Edits to a nanobody against a rosid HMA domain-containing protein

The target is an HMA domain-containing protein from rosids, possibly just one domain of it: MKQKIVIKVQMNCQKCRTKALKVVASANGVNFLGLEGDDKDKVVVIGDGMDAVKLINCLRKKVGHSDIISLGEVEAK

The starting nanobody, numbered sequentially rather than by an antibody scheme, is: QVQLQESGGGLVQAGGSLRLSCAASGSTDNINNMGWYRQAPGKEREFVAAINIKGSTVYADSVKGRFTISRDNAKNTVYLQMNSLKPEDTAVYYCAVLRLGDDAEQYWGQGTQVTVSS

Modelled complex:
């Protein structure tokens, strides 16, 4: 079972988006990440054994205002 | 910069199959996951499938068991084999590639139309 987390992040610039993606990519358990939404403000994260609370706190500290807007499980091979 | 070229879309009857391809070119160092999204008329773009550089895959529930994603790292190309197609699969399919270099960026293709008739 893999977790899927969708996080809305306040990131208005390319540097901010880069920082957000790199924070997420460095987190334990992340297998996949991407951006969604027309404003490129939703980070989609899929992985195993991720700590969603630790991840959102790191984004808030290093990038900007962040909210988890979806948290669920997905089946992957 | 990364340029993405999708191909393989078209018109097919329900129950049929199509194979989509997306080739990445340009600055293809540090490519991470590759995947597919789709957008039907009047709907938001939705996730379909993704594959990471180690070959691990993830699928949306709506396509699981019918679609298979694969990649060829030597060609920087991702494929989507779509079987048992349904009219609900009708959409523009977009290739998406994440590059994690000095600047991280997600790149999108122009899209390829898939139309499934009943």
């Amino acid at each position: 079972m893999k977790q899927k987390i969708v996080i809305k992040v306040q990131m208005n610039c390319q540097k901010c988006r880069t920082k957000a993606l790199k924070v997420v990519a460095s987190a334990n358990g992340v297998n996949f990440l991407g951006l969604e939404g027309d404003d490129k403000d939703k980070v989609v994260v899929i992985g195993d054994g991720m700590d969603a609370v630790k991840l959102i706190n790191c984004l808030r500290k290093k990038v900007g205002h962040s909210d988890i807007i979806s948290l669920g499980e997905v089946e992957a091979k | 910069q990364v340029q993405l070229q999708e191909s393989g879309g078209g018109l097919v009857q329900a129950g049929g199959s199509l194979r989509l391809s997306c080739a990445a070119s340009g600055s293809t160092d540090n490519i991470n996951n590759m995947g597919w999204y789709r957008q039907a008329p009047g709907k938001e773009r939705e996730f379909v499938a993704a594959i990471n550089i180690k070959g691990s895959t993830v699928y949306a529930d709506s396509v699981k068991g019918r679609f298979t994603i694969s990649r060829d790292n030597a060609k920087n190309t991702v494929y989507l084999q779509m079987n048992s197609l349904k009219p609900e699969d009708t959409a523009v399919y977009y290739c998406a590639v994440l590059r994690l270099g000095d600047d991280a960026e997600q790149y999108w293709g122009q899209g390829t139309q898939v139309t499934v008739s009943s």

All structures and binding outcomes here are computed predictions, not measurements.

Q: What is the verdict on L100->F in the nanobody's CDR3: a help, a hindrance, or neither?

A: A predicted hindrance. L100 only grazes A25 on the target's helix, and with phenylalanine the complex cannot be modelled reliably. A rigid ring may be too bulky here. The starting design remains the template, the best design so far, from which each mutant is made and against which it is judged.

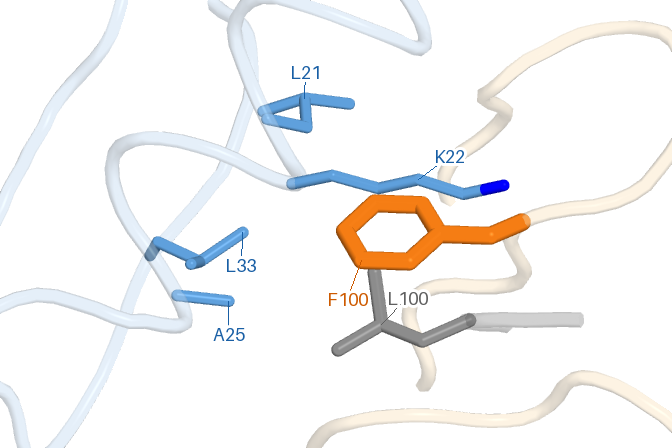
L100->F near target L21, K22, A25 and L33, with the old side chain gray, the new one orange and target residues blue. Only one of the repeated predictions is pictured each time, with dashes for its possible hydrogen bonds; only those that persist from model to model count as bonds in the text.

Q: What would you expect from N33->Q in CDR1?

A: Expect stronger binding, probably. Both amides lie against target F32 and hydrogen-bond to the L33 backbone, but the pose shifts, perhaps because glutamine reaches further. Binder F47 meets F32, S56 meets N31, and N52 leaves F32 to bond with the target's V30 backbone. Binder Y37 loses target E36, and D102 loses its backbone bond to K22. This mutant becomes the template.

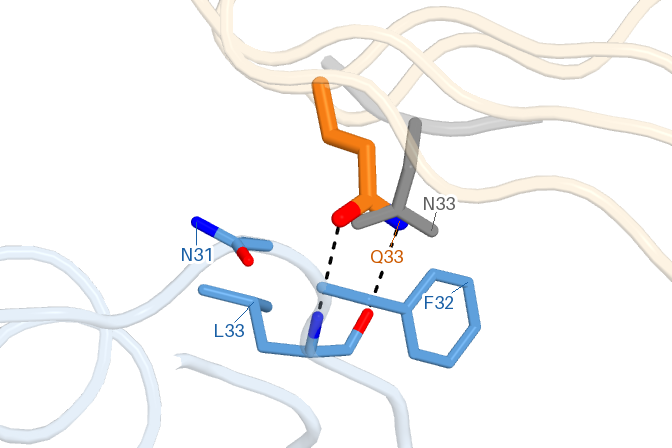
N33->Q beside target N31, F32 and L33.

Q: Is G101->Y in CDR3 bad news for binding?

A: Yes, very bad news in the prediction. The backbone of G101 hydrogen-bonds to target K22, whereas the mutant has no dependable binding position. Glycine allows backbone angles that other residues resist, and the loop may need that freedom.

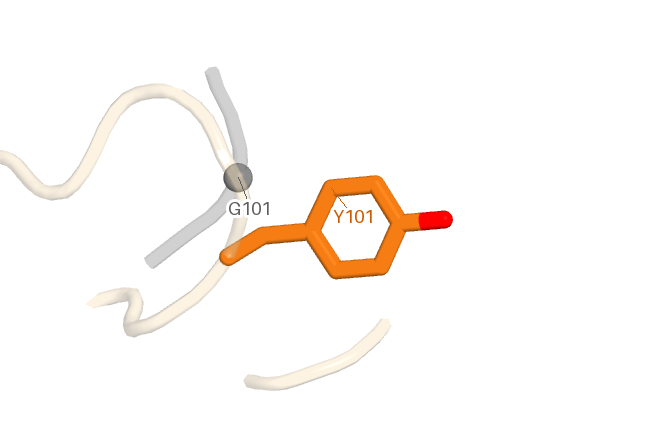
G101->Y, with no target residue close enough to be drawn.

Q: Is I53->W in CDR2 likely to hurt the interaction?

A: Yes, it likely hurts it badly. I53 has no lasting contact with the target, yet tryptophan leaves the placement of the nanobody uncertain. No lost contact of I53 explains this, though the large ring could crowd the target or disturb its own loop.

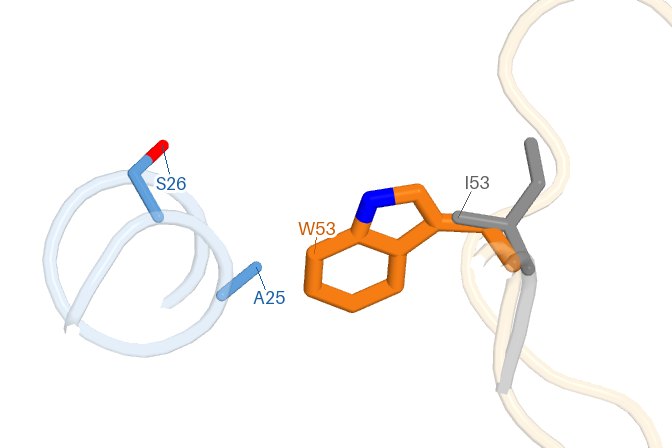
I53->W laid onto the template's pose, near target A25 and S26.

Q: Is L100->T + G101->D + D103->T, all in CDR3, a help, a hindrance, or neither?

A: A large predicted hindrance. In the template, L100 brushes target L21, K22 and A25, G101 bonds through its backbone to K22, and D103 skims Q14, K15 and T18. The mutant yields no trustworthy complex. Losing the glycine is a plausible cause, given G101->Y, but the three effects cannot be separated.

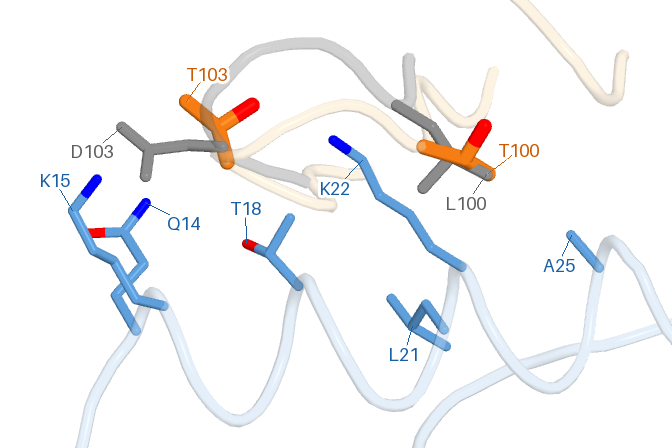
L100->T and D103->T laid onto the template's pose, near target Q14, K15, T18, L21, K22 and A25.

Q: What would you expect from L100->F now that the template carries Q33?

A: Expect much weaker binding, likely. Leucine's light contacts with target L21, K22 and A25 again give way to an unreliable model. The same result in both backgrounds suggests that this spot beside the helix suits a flexible aliphatic side chain better than a ring.

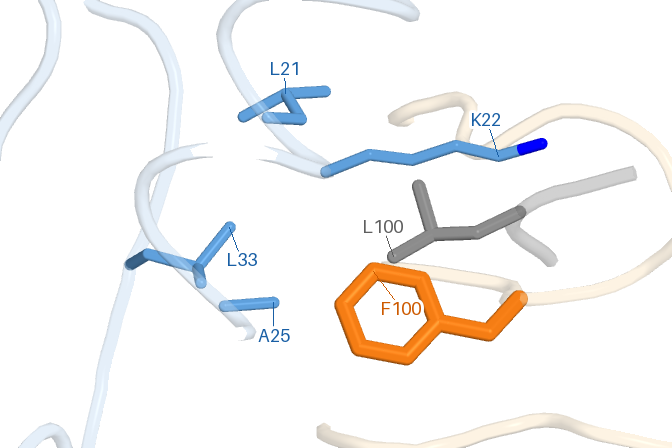
L100->F in the Q33 template, near target L21, K22, A25 and L33.

Q: Is D102->Y in CDR3 bad news for binding?

A: Yes, it is predicted to be bad news. D102 makes only glancing contact with target T18, while Y102 forms a backbone hydrogen bond to K22. That gain does not explain the decline. One possibility is that a negative charge is useful near a helix bearing R17 and K22.

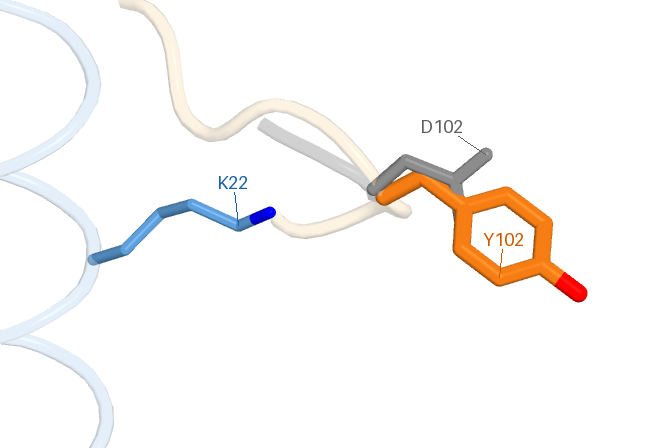
D102->Y near target K22, with the old binder laid onto the new pose.

Q: Is L98->Y in CDR3 likely to hurt the interaction?

A: Yes, it likely hurts it severely. L98 rests against L33 on the target's strand, a good hydrophobic match. With tyrosine, no convincing arrangement emerges, which suggests too little room for a long ring with a polar tip.

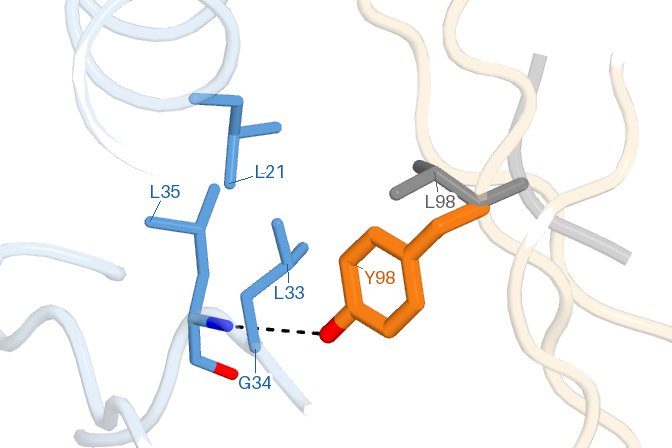
L98->Y near target L21, L33, G34 and L35.

Q: What is the verdict on D103->S in CDR3?

A: A hindrance, as modelled. D103 lightly touches target Q14, K15 and T18, and serine keeps only the faint contacts with Q14 and T18. Aspartate may offer an attraction to the positive K15 and its neighbours, even without a salt bridge.

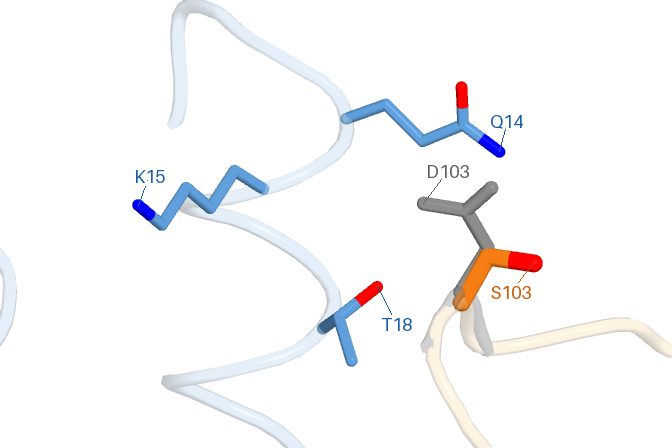
D103->S near target Q14, K15 and T18.

Q: What would you expect from Y59->F + L98->I + E105->D, the first in CDR2 and the others in CDR3?

A: Expect stronger binding, probably. Position 59 makes no regular target contact with either ring, and I98 meets target L33 as leucine did. E105 had no stable partner in the template, but the shorter D105 forms a salt bridge with target R17. The pose shifts: binder Y37 touches and hydrogen-bonds to E36, and N52 moves its bond from the V30 backbone to that of N31, while the F47 and S56 contacts with F32 and N31 go. The salt bridge is an appealing explanation, but this mutant isolates no single edit. All three enter the template.

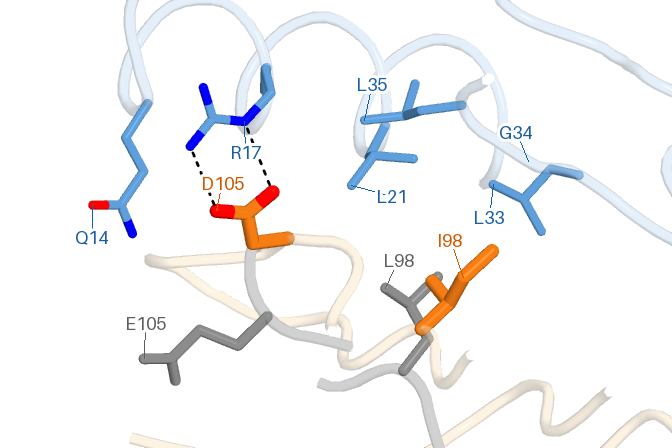
L98->I and E105->D near target Q14, R17, L21, L33, G34 and L35.

Q: Is N52->I + V58->H + Q106->F, two edits in CDR2 and one in CDR3, bad news?

A: Yes, very bad news for predicted binding. N52 hydrogen-bonds to the target's N31 backbone and leans on F32, whereas isoleucine only brushes both. H58 keeps valine's contact with F32 but not with A76. F106 touches L21 and L35 but cannot make glutamine's bond to the L35 backbone. Binder Y37 trades E36 for that backbone, and binder K64 loses its salt bridge with E75. New contacts from framework E44 and F47 apparently do not compensate, and the blame cannot be pinned on one edit.

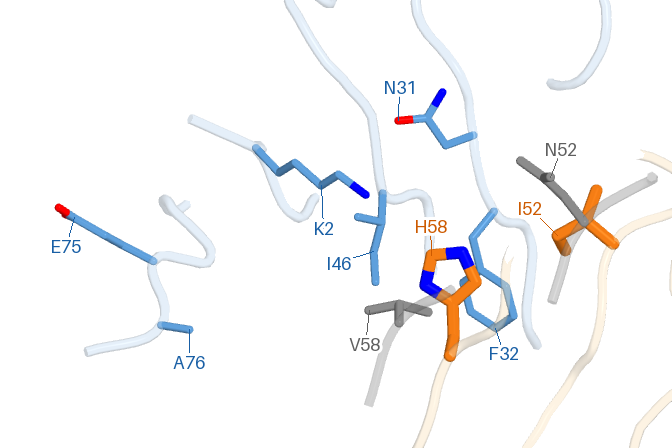
N52->I and V58->H near target K2, N31, F32, I46, E75 and A76.

Q: Is Q33->S + V58->I + D105->Q, one edit in each CDR, likely to hurt the interaction?

A: Yes, it likely hurts it greatly. S33 still touches target F32 but bonds to the backbone of N31 instead of L33. I58 leaves F32 and A76 for K2, N31, I46 and G47, and neutral Q105 merely grazes Q14 in place of the R17 salt bridge. In the shifted pose, binder N52 loses its N31 bond, and a salt bridge from D102 to target K22 disappears. The nanobody seems to slide off its polar anchors, though which edit drives this is unknown.

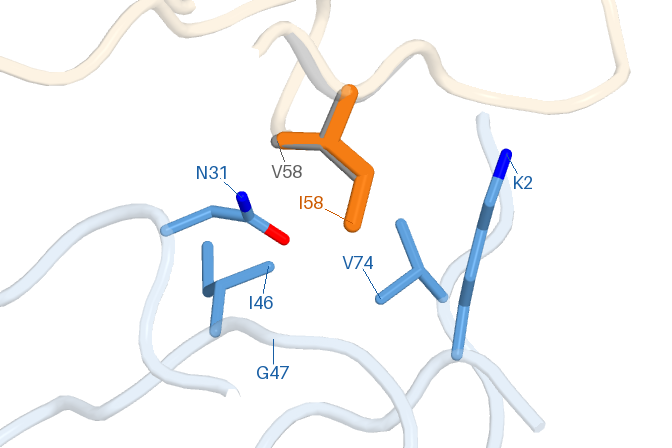
V58->I near target K2, N31, I46, G47 and V74, with the old binder laid onto the new pose.

Q: Is I98->L, restoring the original CDR3 residue, a help, a hindrance, or neither?

A: A large predicted hindrance. Leucine reaches target L21 as well as L33, but the pose moves. Binder N52 and V58 lose F32, and K64 loses E75, despite new contacts from F47, G101 and D103. This mutant isolates I98 as important alongside F59 and D105. Isoleucine branches close to the backbone, and that compact shape may seat the nanobody better than leucine or tyrosine.

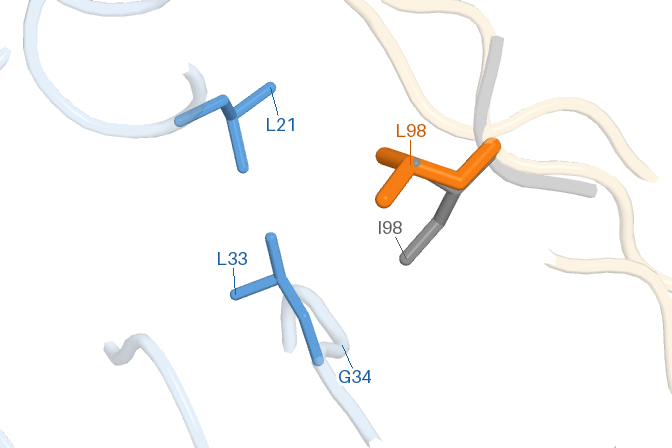
I98->L near target L21, L33 and G34.

Q: What would you expect from D103->Q in CDR3?

A: Expect weaker binding, likely. Both residues just skim target Q14 and T18, so the contacts do not account for it. Serine and glutamine differ in size but both remove the negative charge, which hints that charge matters here, or that aspartate helps shape the loop.

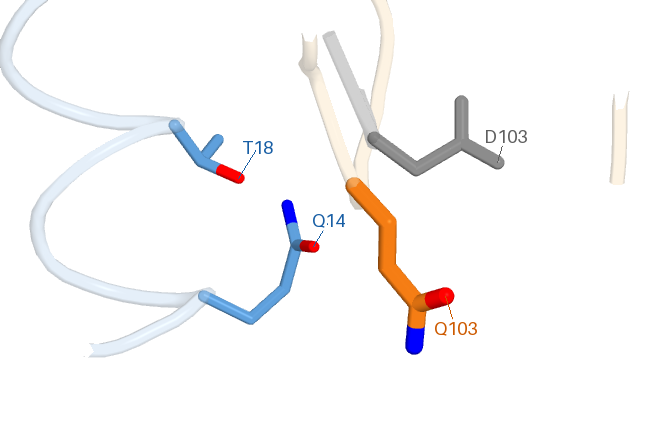
D103->Q near target Q14 and T18.

Q: Is Q106->W in CDR3 bad news for binding?

A: No, it is predicted to be neither good nor bad. Tryptophan gives up glutamine's hydrogen bond to the target's L35 backbone but covers both L21 and L35. Binder Y37 and R45 now bond to that backbone and E44 meets D38, while Y37 loses E36 and A50 loses F32. Gains and losses appear to cancel, and the template keeps Q106.

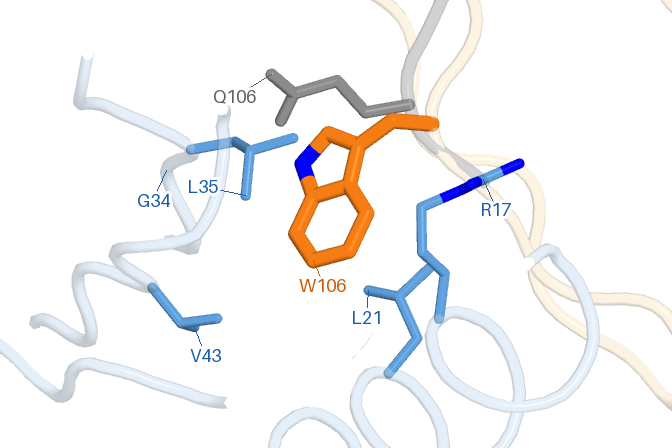
Q106->W near target R17, L21, G34, L35 and V43.

Q: Is N52->K in CDR2 likely to hurt the interaction?

A: Yes, it likely hurts it. Asparagine's bond to the target's N31 backbone and its contact with F32 give way to lysine's slight contact with N31 and L33. Binder D102 also loses its K22 salt bridge, although F47 gains F32 and D105 lies closer against R17. A short amide seems to fit this strand in a way that neither lysine nor isoleucine reproduces.

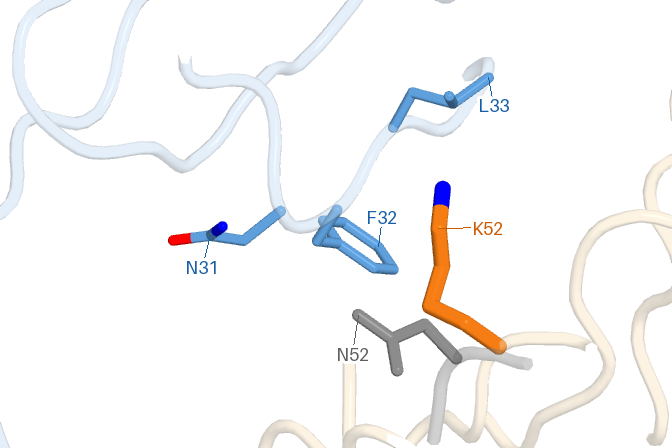
N52->K near target N31, F32 and L33.

Q: What is the verdict on A104->K in CDR3?

A: A major hindrance in the prediction. A104 nestles against target T18 and L21, with its backbone hydrogen-bonded to T18. With lysine, the complex cannot be placed with confidence. The long side chain probably lacks room, and it brings positive charge toward R17 and K22.

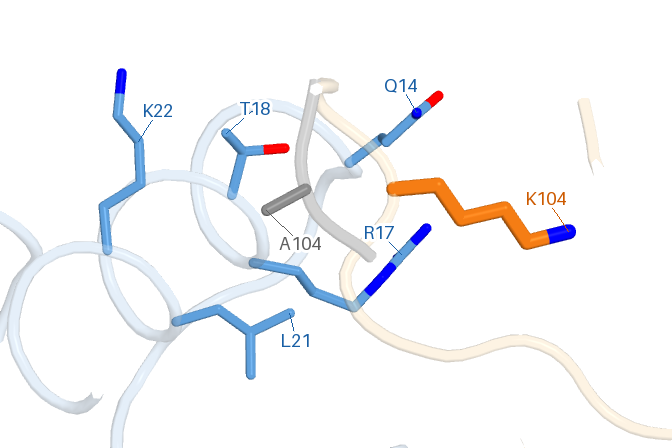
A104->K laid onto the template's pose, near target Q14, R17, T18, L21 and K22.

Q: What would you expect from T57->W in CDR2?

A: Expect stronger binding, probably. The backbone-to-backbone hydrogen bond with target K77 survives, and tryptophan adds side-chain contact with that residue. Neighbouring binder V58 also gains target I46. A broad ring can lie along the hydrocarbon part of a lysine, which may explain the benefit. This mutant becomes the template.

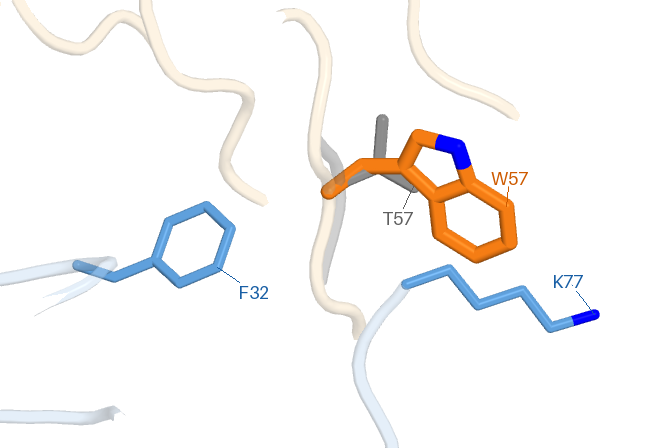
T57->W near target F32 and K77.

The best design carries N33->Q + T57->W + Y59->F + L98->I + E105->D. Its interface is confidently modelled, and it is predicted to bind far better than the start: QVQLQESGGGLVQAGGSLRLSCAASGSTDNINQMGWYRQAPGKEREFVAAINIKGSWVFADSVKGRFTISRDNAKNTVYLQMNSLKPEDTAVYYCAVIRLGDDADQYWGQGTQVTVSS

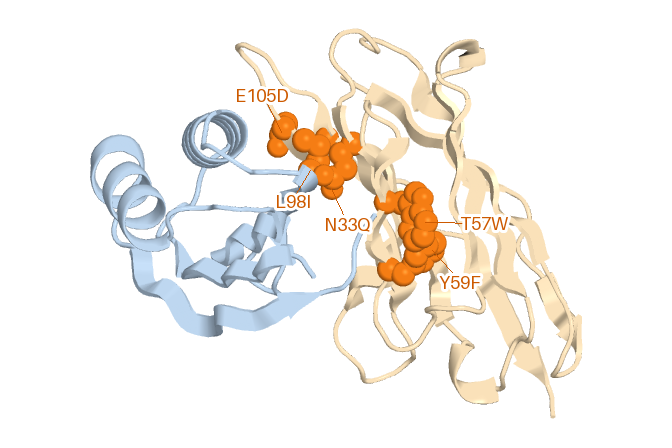
The whole final complex, with the target pale blue, the binder pale orange and side chains that differ from the start as orange spheres.

Along the target's strand from N31 to E36, the predictions favor polar side chains that hydrogen-bond to exposed backbone: binder N52 to N31, Q33 to L33, and Q106 to L35, though tryptophan does about as well at 106. Binder Y37 bonds to E36. Hydrophobic contact centres on target F32, surrounded by Q33, A50, N52 and V58, and on L33, where isoleucine is preferred at binder position 98.

On the target's helix, they favor an acidic CDR3 with modest side chains: D102 paired with K22, D105 with R17, D103 retained, a small A104 by T18 and L21, L100 against A25, and glycine at 101. At the target's C-terminal end, they favor W57 against K77 and K64 paired with E75.

The predictions argue against the aromatic replacements tried at binder positions 53, 98, 100, 101 and 102, against lysine at 52 or 104, and against removing the negative charge at 102 or 103. Extra contacts alone are a poor guide, since some come with a shifted pose that gives up others.